# Nanobody mutations against the copper chaperone CopZ

Target, CopZ: MKQQFSIEGMSCNHCAARVEETVSALDGVQKVKVNLKKANGTVKFDETKVQSEKICQAINGLGYKAEVI

Starting nanobody, numbered sequentially: QVQLQESGGGLVQAGGSLRLSCAASGSLDNILQEGWYRQAPGKQRELVAAILSNGMIVYANSVKGRFTISRDNAANTVYLQMNSLKPEDTAVYYCNVYKRITADYFADYWGQGTQVTVSS

The two are predicted to dock like this:
């Protein structure tokens, strides 16, 4: 499934890249695209292996604030 | 300022094990991520394993089930246990600490790297 997330607190291109690499490392995540300027990300994932809550937890663990849109 | 000292690299045969250590010192407040990256010749540096500020642990897909990251809080040391090593794991392994300096400024700190070579 695909899900869009708002991501607050990213201040630079390094922040967006770190979110992408960290979320991509979650089991079941297939594709991640983060847009720094729009403060959002789109994630394609296998909902039998990972859920939107865990994706938010990973982004929050990096010090940002993630919510499902 | 954060200082990172890696150790534990070396030469090992395929199927073998190594344990990497990263001792951290300096200003260790506001850490958001700590862990390990690696870089093979001709490739980009890639995330291997990390511990996030909320305690969540992530692994690159290529190492899941074989590598384990852990932390000794009393020693300010992060470990990477690498089992079932493959020639594809050959790389320089870098310890990384990522921390918030101010509300709008974040910093990465890197060790000098330790070579891991896995022979077939």
């Amino acid at each position: 499934m695909k899900q869009q997330f708002s991501i607050e607190g990213m201040s630079c291109n390094h922040c967006a890249a770190r979110v992408e690499e960290t979320v991509s490392a979650l089991d079941g995540v297939q594709k991640v695209k983060v847009n720094l300027k729009k403060a959002n990300g789109t994630v394609k994932f296998d909902e039998t292996k990972v859920q939107s809550e865990k994706i938010c937890q990973a982004i929050n663990g990096l010090g940002y604030k993630a919510e499902v849109i | 300022q954060v200082q990172l000292q890696e150790s534990g690299g070396g030469l090992v045969q395929a199927g073998g094990s190594l344990r990497l250590s990263c001792a951290a010192s300096g200003s260790l407040d506001n850490i958001l991520q700590e862990g390990w990256y690696r870089q093979a010749p001709g490739k980009q540096r890639e995330l291997v394993a990390a511990i996030l500020s909320n305690g969540m642990i992530v692994y690159a897909n290529s190492v899941k089930g074989r590598f384990t990251i852990s932390r000794d809080n009393a020693a300010n040391t992060v470990y990477l246990q690498m089992n079932s090593l493959k020639p594809e794991d050959t790389a320089v392994y870098y310890c990384n600490v990522y921390k918030r300096i101010t509300a709008d400024y974040f910093a990465d700190y890197w060790g000098q790297g330790t070579q891991v070579t896995v022979s077939s």

All structures and binding outcomes here are computed rather than measured.

## Step 1: Ser53Leu/Tyr59Asn/Tyr98His/Asp108Asn

In the nanobody's CDR2, Ser53 hydrogen-bonds to CopZ Gly61 and Tyr59 grazes CopZ Ala25. In CDR3, Tyr98 contacts CopZ Arg18 and Tyr64, and Asp108 forms a salt bridge with that arginine. Per the model, binding falls far below the baseline, initially the starting sequence. Leu53 retains only the backbone bond, His98 loses Tyr64, and Asn108 replaces the charge pair with a hydrogen bond. No single loss can be blamed.

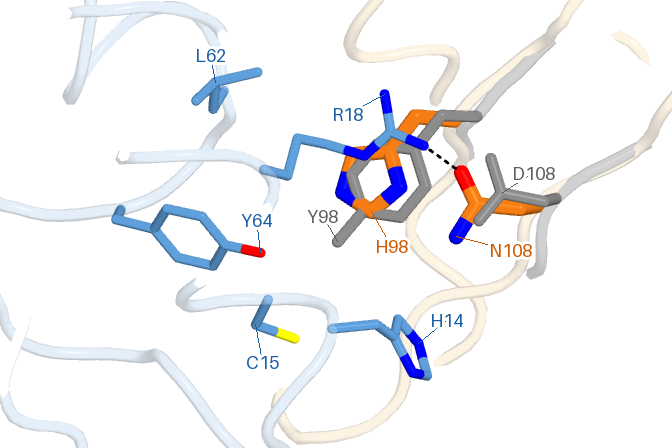
Tyr98His/Asp108Asn near CopZ Arg18 and Tyr64, with old side chains gray, new ones orange and target residues blue. Here and below, any dashes link polar atoms that lie close in one sampled model; only those that persist from model to model count as bonds in the text.

## Step 2: Ser53Asp/Arg100Tyr

Ser53 and Arg100 of CDR3 hydrogen-bond to the CopZ backbone at Gly61 and Gly63, respectively. Our model suggests that the pair severely hinders recognition. No reliable complex emerges, perhaps because neither replacement reproduces those bonds.

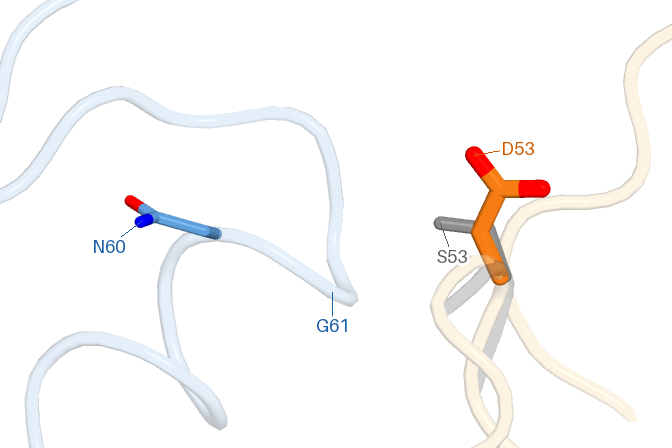
Ser53Asp beside CopZ Asn60 and Gly61.

## Step 3: Tyr59Ala

Tyr59 only brushes CopZ Ala25. For this variant, binding probably persists about unchanged, and the baseline stays. Alanine makes the same marginal contact, suggesting that the ring contributes little.

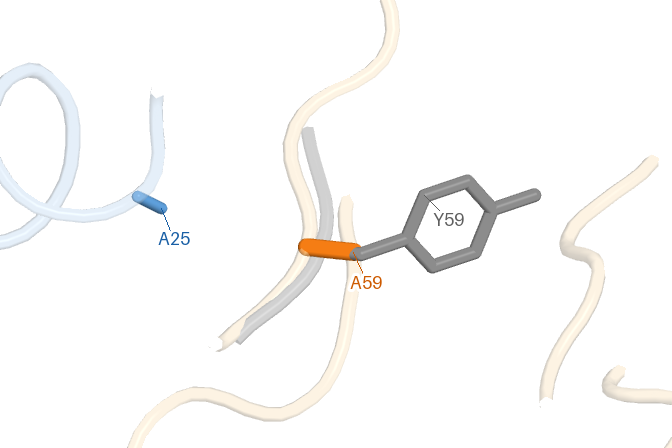
Tyr59Ala beside CopZ Ala25.

## Step 4: Leu52Phe/Arg100His

Leu52 of CDR2 rests against CopZ Thr22, Ala58 and Gly61, while Arg100 bonds to CopZ Gly63. Modelled binding moves sharply downward. The placement becomes uncertain: phenylalanine may crowd the helices, or histidine may be too short to reach Gly63.

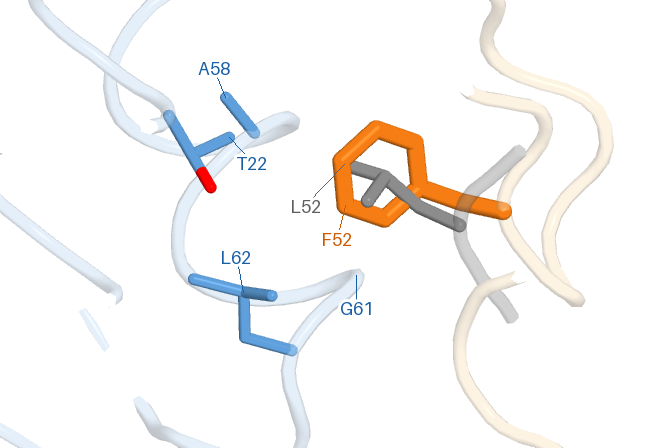
Leu52Phe among CopZ Thr22, Ala58, Gly61 and Leu62.

## Step 5: Tyr98Met/Arg100Ile

Tyr98 lies along CopZ Arg18 and hydrogen-bonds to CopZ Tyr64; Arg100 reaches CopZ Gly63. Our model suggests that recognition suffers greatly. Met98 keeps only the Arg18 contact, and Ile100 finds no lasting partner. Removing hydrogen-bonding groups from both positions is a plausible cause.

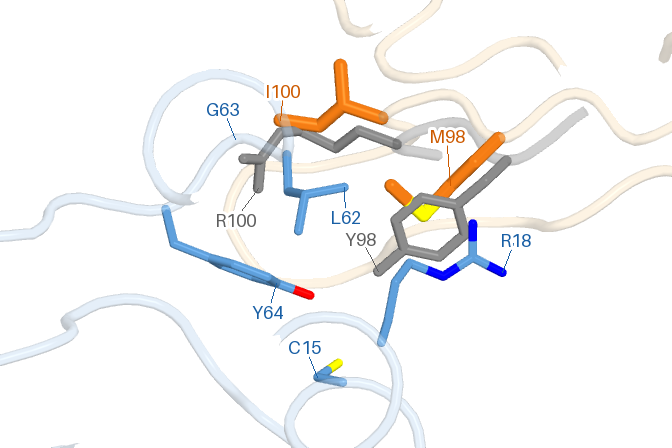
Tyr98Met/Arg100Ile near CopZ Arg18, Gly63 and Tyr64.

## Step 6: Val58Ile/Tyr59Ala/Asp104Gly/Phe106Glu

In CDR2, Val58 touches CopZ Thr22 and Ala25, which Tyr59 skims. In CDR3, Asp104 makes a backbone hydrogen bond with CopZ Ser11, and Phe106 leans on CopZ Tyr64. Binding probably improves, and this variant becomes the baseline. Ile58 sits against Thr22, Gly104 preserves the Ser11 bond, and Glu106 hydrogen-bonds to Tyr64. Since Tyr59Ala was neutral alone, the gain likely lies among the other mutations.

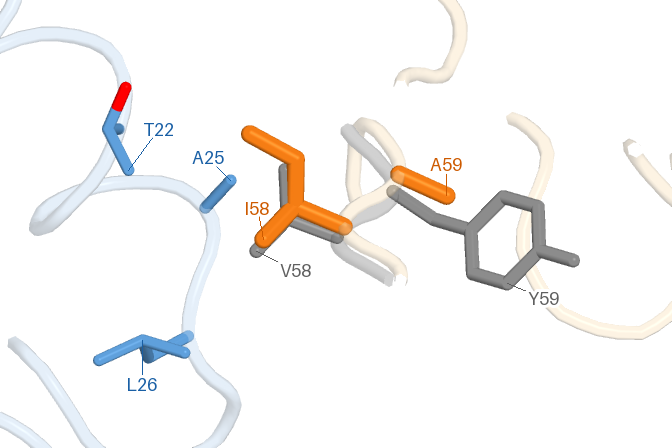
Val58Ile/Tyr59Ala near CopZ Thr22, Ala25 and Leu26.

## Step 7: Gln33Met/Leu52Asn

Gln33 of CDR1 hydrogen-bonds to CopZ Arg18 and touches CopZ Leu62; Leu52 covers CopZ Ala58 and Gly61. Per the model, binding drops steeply. Met33 keeps only Leu62, and Asn52 only Gly61. The swaps may each mismatch their surroundings, putting a nonpolar group by a charge and a polar one on a nonpolar patch.

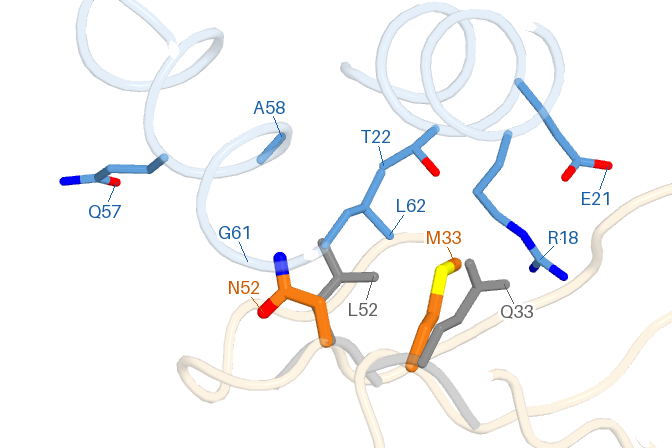
Gln33Met/Leu52Asn near CopZ Arg18, Ala58, Gly61 and Leu62.

## Step 8: Leu52Pro/Asn54Phe/Asn96Ser/Gly104Phe

Leu52 and Asn54 both meet CopZ Gly61, and Asn54 also bonds to the CopZ Gln57 backbone. In CDR3, Asn96 grazes CopZ Arg18 and Gly104 bonds to CopZ Ser11. Our model suggests that this set strongly impairs recognition. No dependable arrangement is found; proline could distort CDR2, though any of the mutations may contribute.

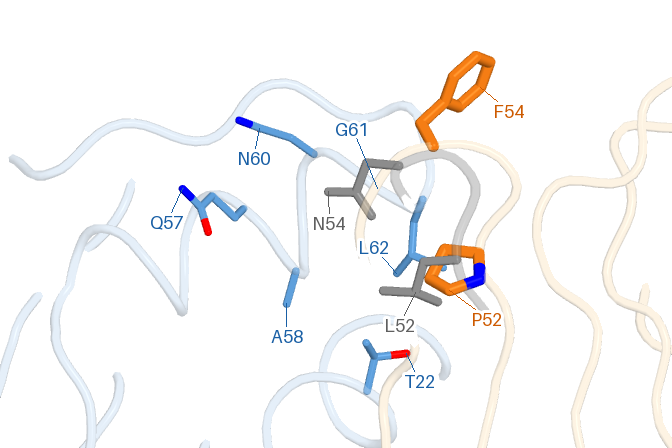
Leu52Pro/Asn54Phe near CopZ Gln57, Ala58 and Gly61.

## Step 9: Asp108Gly

Asp108 forms a salt bridge with CopZ Arg18. For the glycine variant, binding probably improves, making it the baseline. Gly108 has no stable contact, but Leu52 gains CopZ Leu62 and Glu106 gains CopZ Cys12 and Cys15. Meanwhile, Leu32 and Gln33 lose their hold on Leu62, and framework Tyr37 its bond to Arg18. Glu106 pairs with Arg18 in this design, so the aspartate may be redundant and its removal may let the loops settle better.

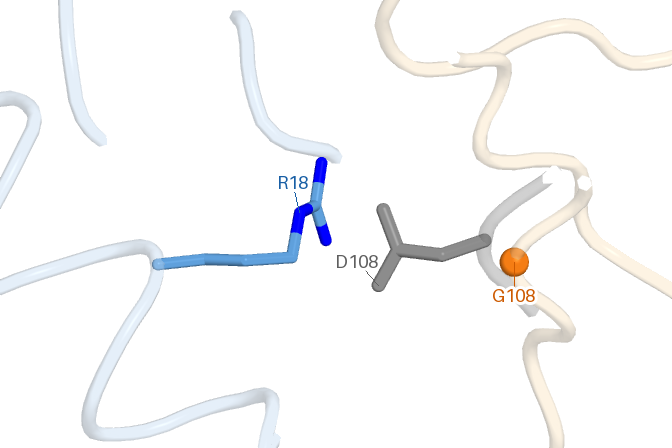
Asp108Gly beside CopZ Arg18.

## Step 10: Ala59Tyr/Glu106Thr

Ala59 skims CopZ Ala25, while Glu106 engages CopZ Cys12, Cys15, Arg18 and Tyr64. Predicted binding moves far downward. Thr106 merely brushes Arg18, and Tyr59 stays peripheral. Given step 3, the loss of glutamate's reach and charge is the likelier cause.

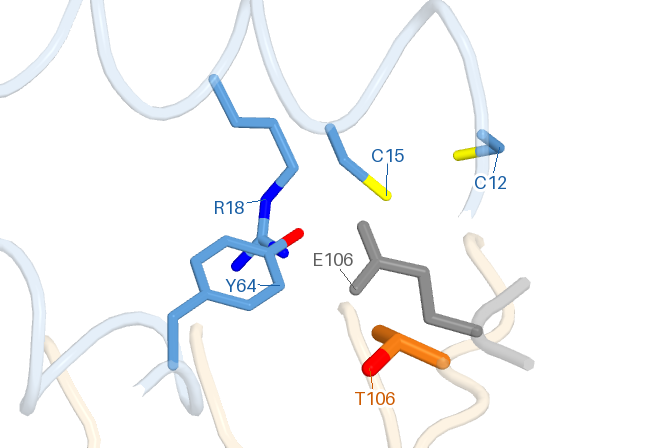
Glu106Thr near CopZ Cys12, Cys15, Arg18 and Tyr64.

## Step 11: Gln33Met/Ile58Val/Gly104Asp/Tyr105His

Gln33 bonds to CopZ Arg18 and Ile58 touches CopZ Thr22. Gly104 bonds to CopZ Ser11, which Tyr105 grazes. Our model suggests that the combination hinders recognition. Met33 lies against Arg18 and CopZ Leu62 without hydrogen bonding, while the other replacements keep their contacts. The missing bond may matter, although contacts also shift elsewhere.

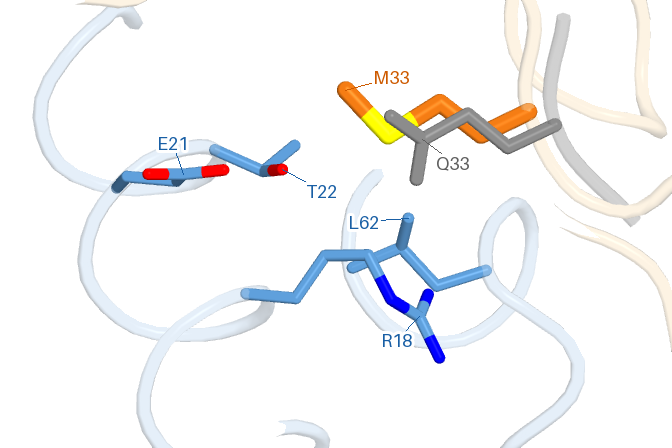
Gln33Met near CopZ Arg18 and Leu62.

## Step 12: Leu32Tyr/Gln33Glu/Ser53Tyr/Met56Tyr

Leu32 of CDR1 lightly touches CopZ around Leu62, while Gln33 and Ser53 bond to CopZ Arg18 and Gly61, respectively. Met56 of CDR2 spans CopZ Lys54, Gln57 and Ala58. Binding probably deteriorates badly. The complex cannot be placed reliably, possibly because the tyrosines overfill the interface.

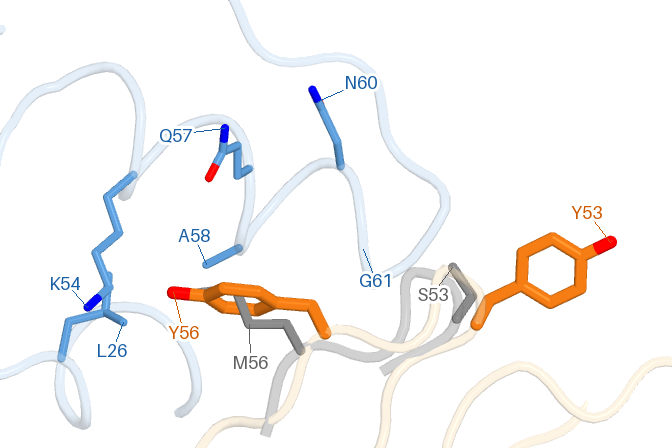
Ser53Tyr/Met56Tyr near CopZ Lys54, Gln57, Ala58 and Gly61.

## Step 13: Ala59Gly

Ala59 makes a glancing contact with CopZ Ala25. Per the model, binding moves neither up nor down appreciably, so alanine stays. Glycine remains equally marginal, again suggesting that this side chain matters little.

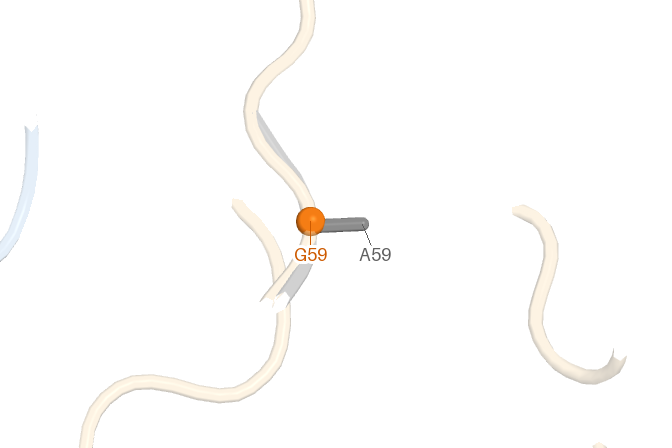
Ala59Gly, with no CopZ residue close enough to draw.

## Step 14: Ile58Thr

Ile58 rests against CopZ Thr22. Our model suggests that threonine greatly weakens recognition. Thr58 only skims Thr22 and CopZ Ala25, and Glu106 loses CopZ Cys12. Valine, of similar size, does make close contact here, so the site seems to need a hydrocarbon side chain.

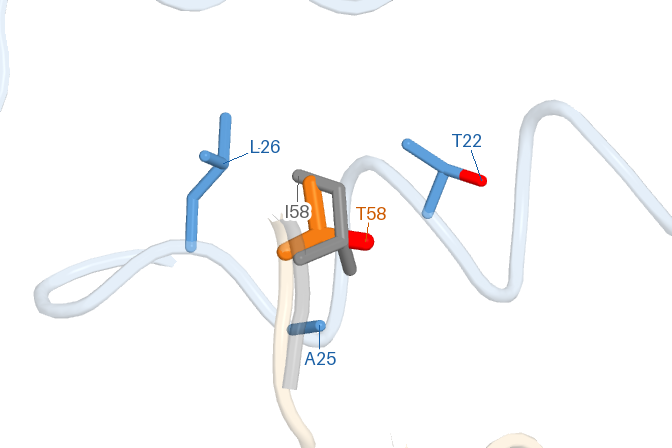
Ile58Thr near CopZ Thr22, Ala25 and Leu26.

## Step 15: Leu52Val

Leu52 covers CopZ Ala58, Gly61 and Leu62. For the valine variant, binding probably worsens considerably. Val52 reaches only Gly61, and Glu106 loses CopZ Cys12. Hydrophobicity alone appears insufficient; leucine's length and shape likely fit this patch.

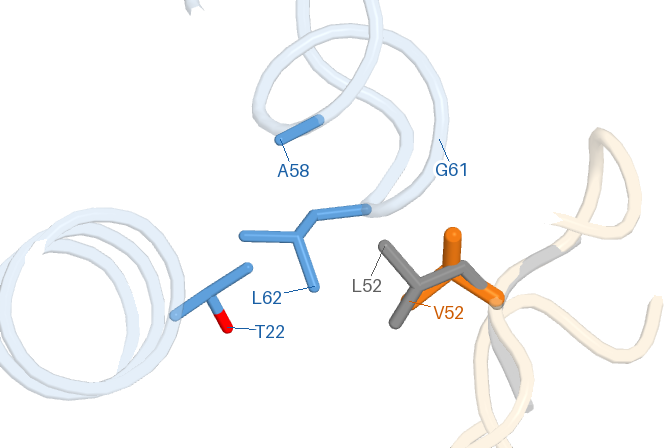
Leu52Val among CopZ Thr22, Ala58, Gly61 and Leu62.

## Step 16: Tyr98His

Tyr98 lies along CopZ Arg18. Computed binding stays about level, and tyrosine is retained. His98 keeps that contact and adds a hydrogen bond to the arginine, while Gly104 loses CopZ Ser11 and Glu106 trades CopZ Cys12 for closer contact with CopZ Tyr64. Either ring seems adequate.

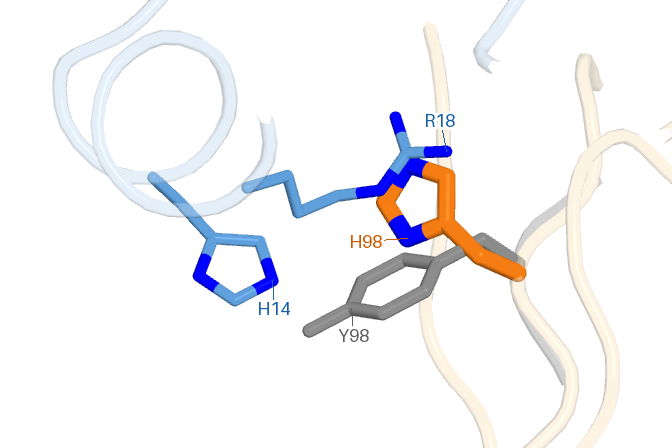
Tyr98His near CopZ His14 and Arg18.

## Step 17: Ile101Leu/Tyr105Ser

In CDR3, Ile101 has no persistent partner and Tyr105 only brushes CopZ Ser11. Our model suggests that the pair enhances recognition, and it enters the baseline. Neither new residue holds the target steadily, and Gly104 loses its Ser11 bond. These contacts do not explain the gain; a change in loop shape is possible.

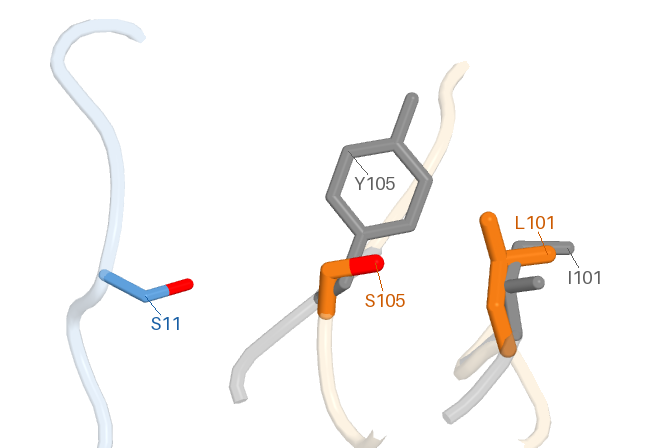
Ile101Leu/Tyr105Ser near CopZ Ser11.

## Step 18: Gln33Met

Gln33 hydrogen-bonds to CopZ Arg18. With methionine alone, binding probably deteriorates sharply. Met33 touches CopZ Leu62 instead, while Leu52 loses that residue and Glu106 loses a hydrogen bond to CopZ His14. The amide's bond to Arg18 thus appears important, consistent with steps 7 and 11.

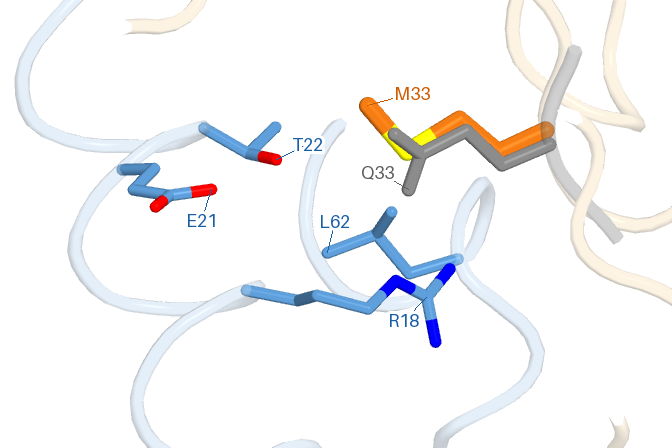
Gln33Met beside CopZ Arg18 and Leu62.

## Step 19: Gln33Met/Leu52Ile/Ile58Val/Tyr98Leu

Gln33 bonds to CopZ Arg18, and Tyr98 rests on CopZ His14 and Arg18. Leu52 covers CopZ Ala58, Gly61 and Leu62, and Ile58 meets CopZ Thr22. Per the model, binding falls well below the baseline. Ile52 gains Thr22 and Val58 gains CopZ Ala25 and Leu26, but Met33 forfeits the Arg18 bond, Leu98 loses His14, and Ser53 loses its backbone-to-backbone bond with CopZ Gly61. Gln33Met could account for the decline by itself.

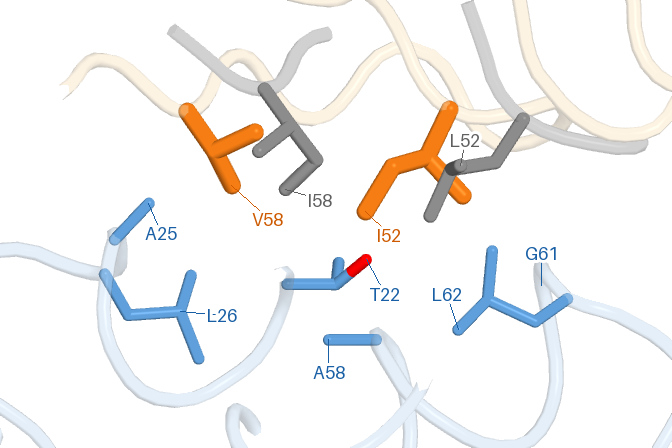
Leu52Ile/Ile58Val near CopZ Thr22, Ala25, Leu26, Ala58 and Gly61.

## The resulting design

The best design, from step 17, carries Val58Ile/Tyr59Ala/Ile101Leu/Asp104Gly/Tyr105Ser/Phe106Glu/Asp108Gly. It is predicted to bind far better than the starting nanobody, through a confidently modelled interface.

Final sequence: QVQLQESGGGLVQAGGSLRLSCAASGSLDNILQEGWYRQAPGKQRELVAAILSNGMIIAANSVKGRFTISRDNAANTVYLQMNSLKPEDTAVYYCNVYKRLTAGSEAGYWGQGTQVTVSS

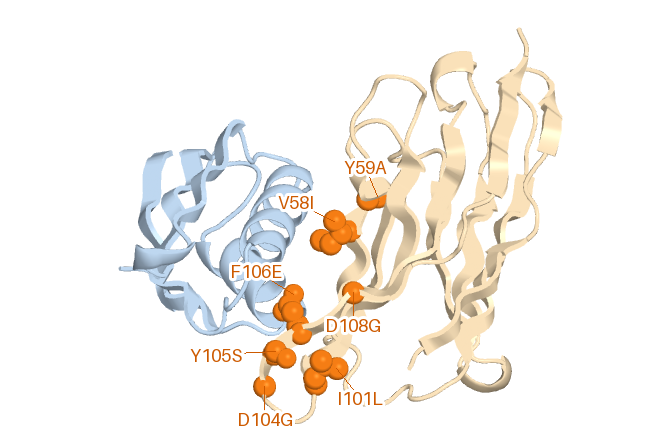
The final complex, with CopZ pale blue, the nanobody pale orange and side chains differing from the start as orange spheres.

## What CopZ asks of a binder

Around CopZ Arg18, the predictions favor polar partners: the amide of Gln33, a tyrosine or histidine ring at position 98, and the long acidic Glu106, which also bonds to CopZ His14 and Tyr64. With Glu106 present, glycine is preferred to aspartate at 108.

On the target's helices, they favor well-fitted hydrophobic residues: Leu52 against Ala58, Gly61 and Leu62, and Ile58 against Thr22. The design also retains Met56 on CopZ Lys54, Gln57 and Ala58, and backbone-directed hydrogen bonds from Ser53, Asn54 and Arg100, though none was tested alone. Framework contacts from Tyr37 and Leu47 to CopZ Glu21, and from Lys64 to CopZ Ala25, are unprobed. Binder position 59 appears tolerant.

The predictions disfavor methionine at binder position 33, a shorter side chain at 52, a polar threonine at 58 and, less directly, a short neutral residue at 106 or added aromatic bulk in CDR2.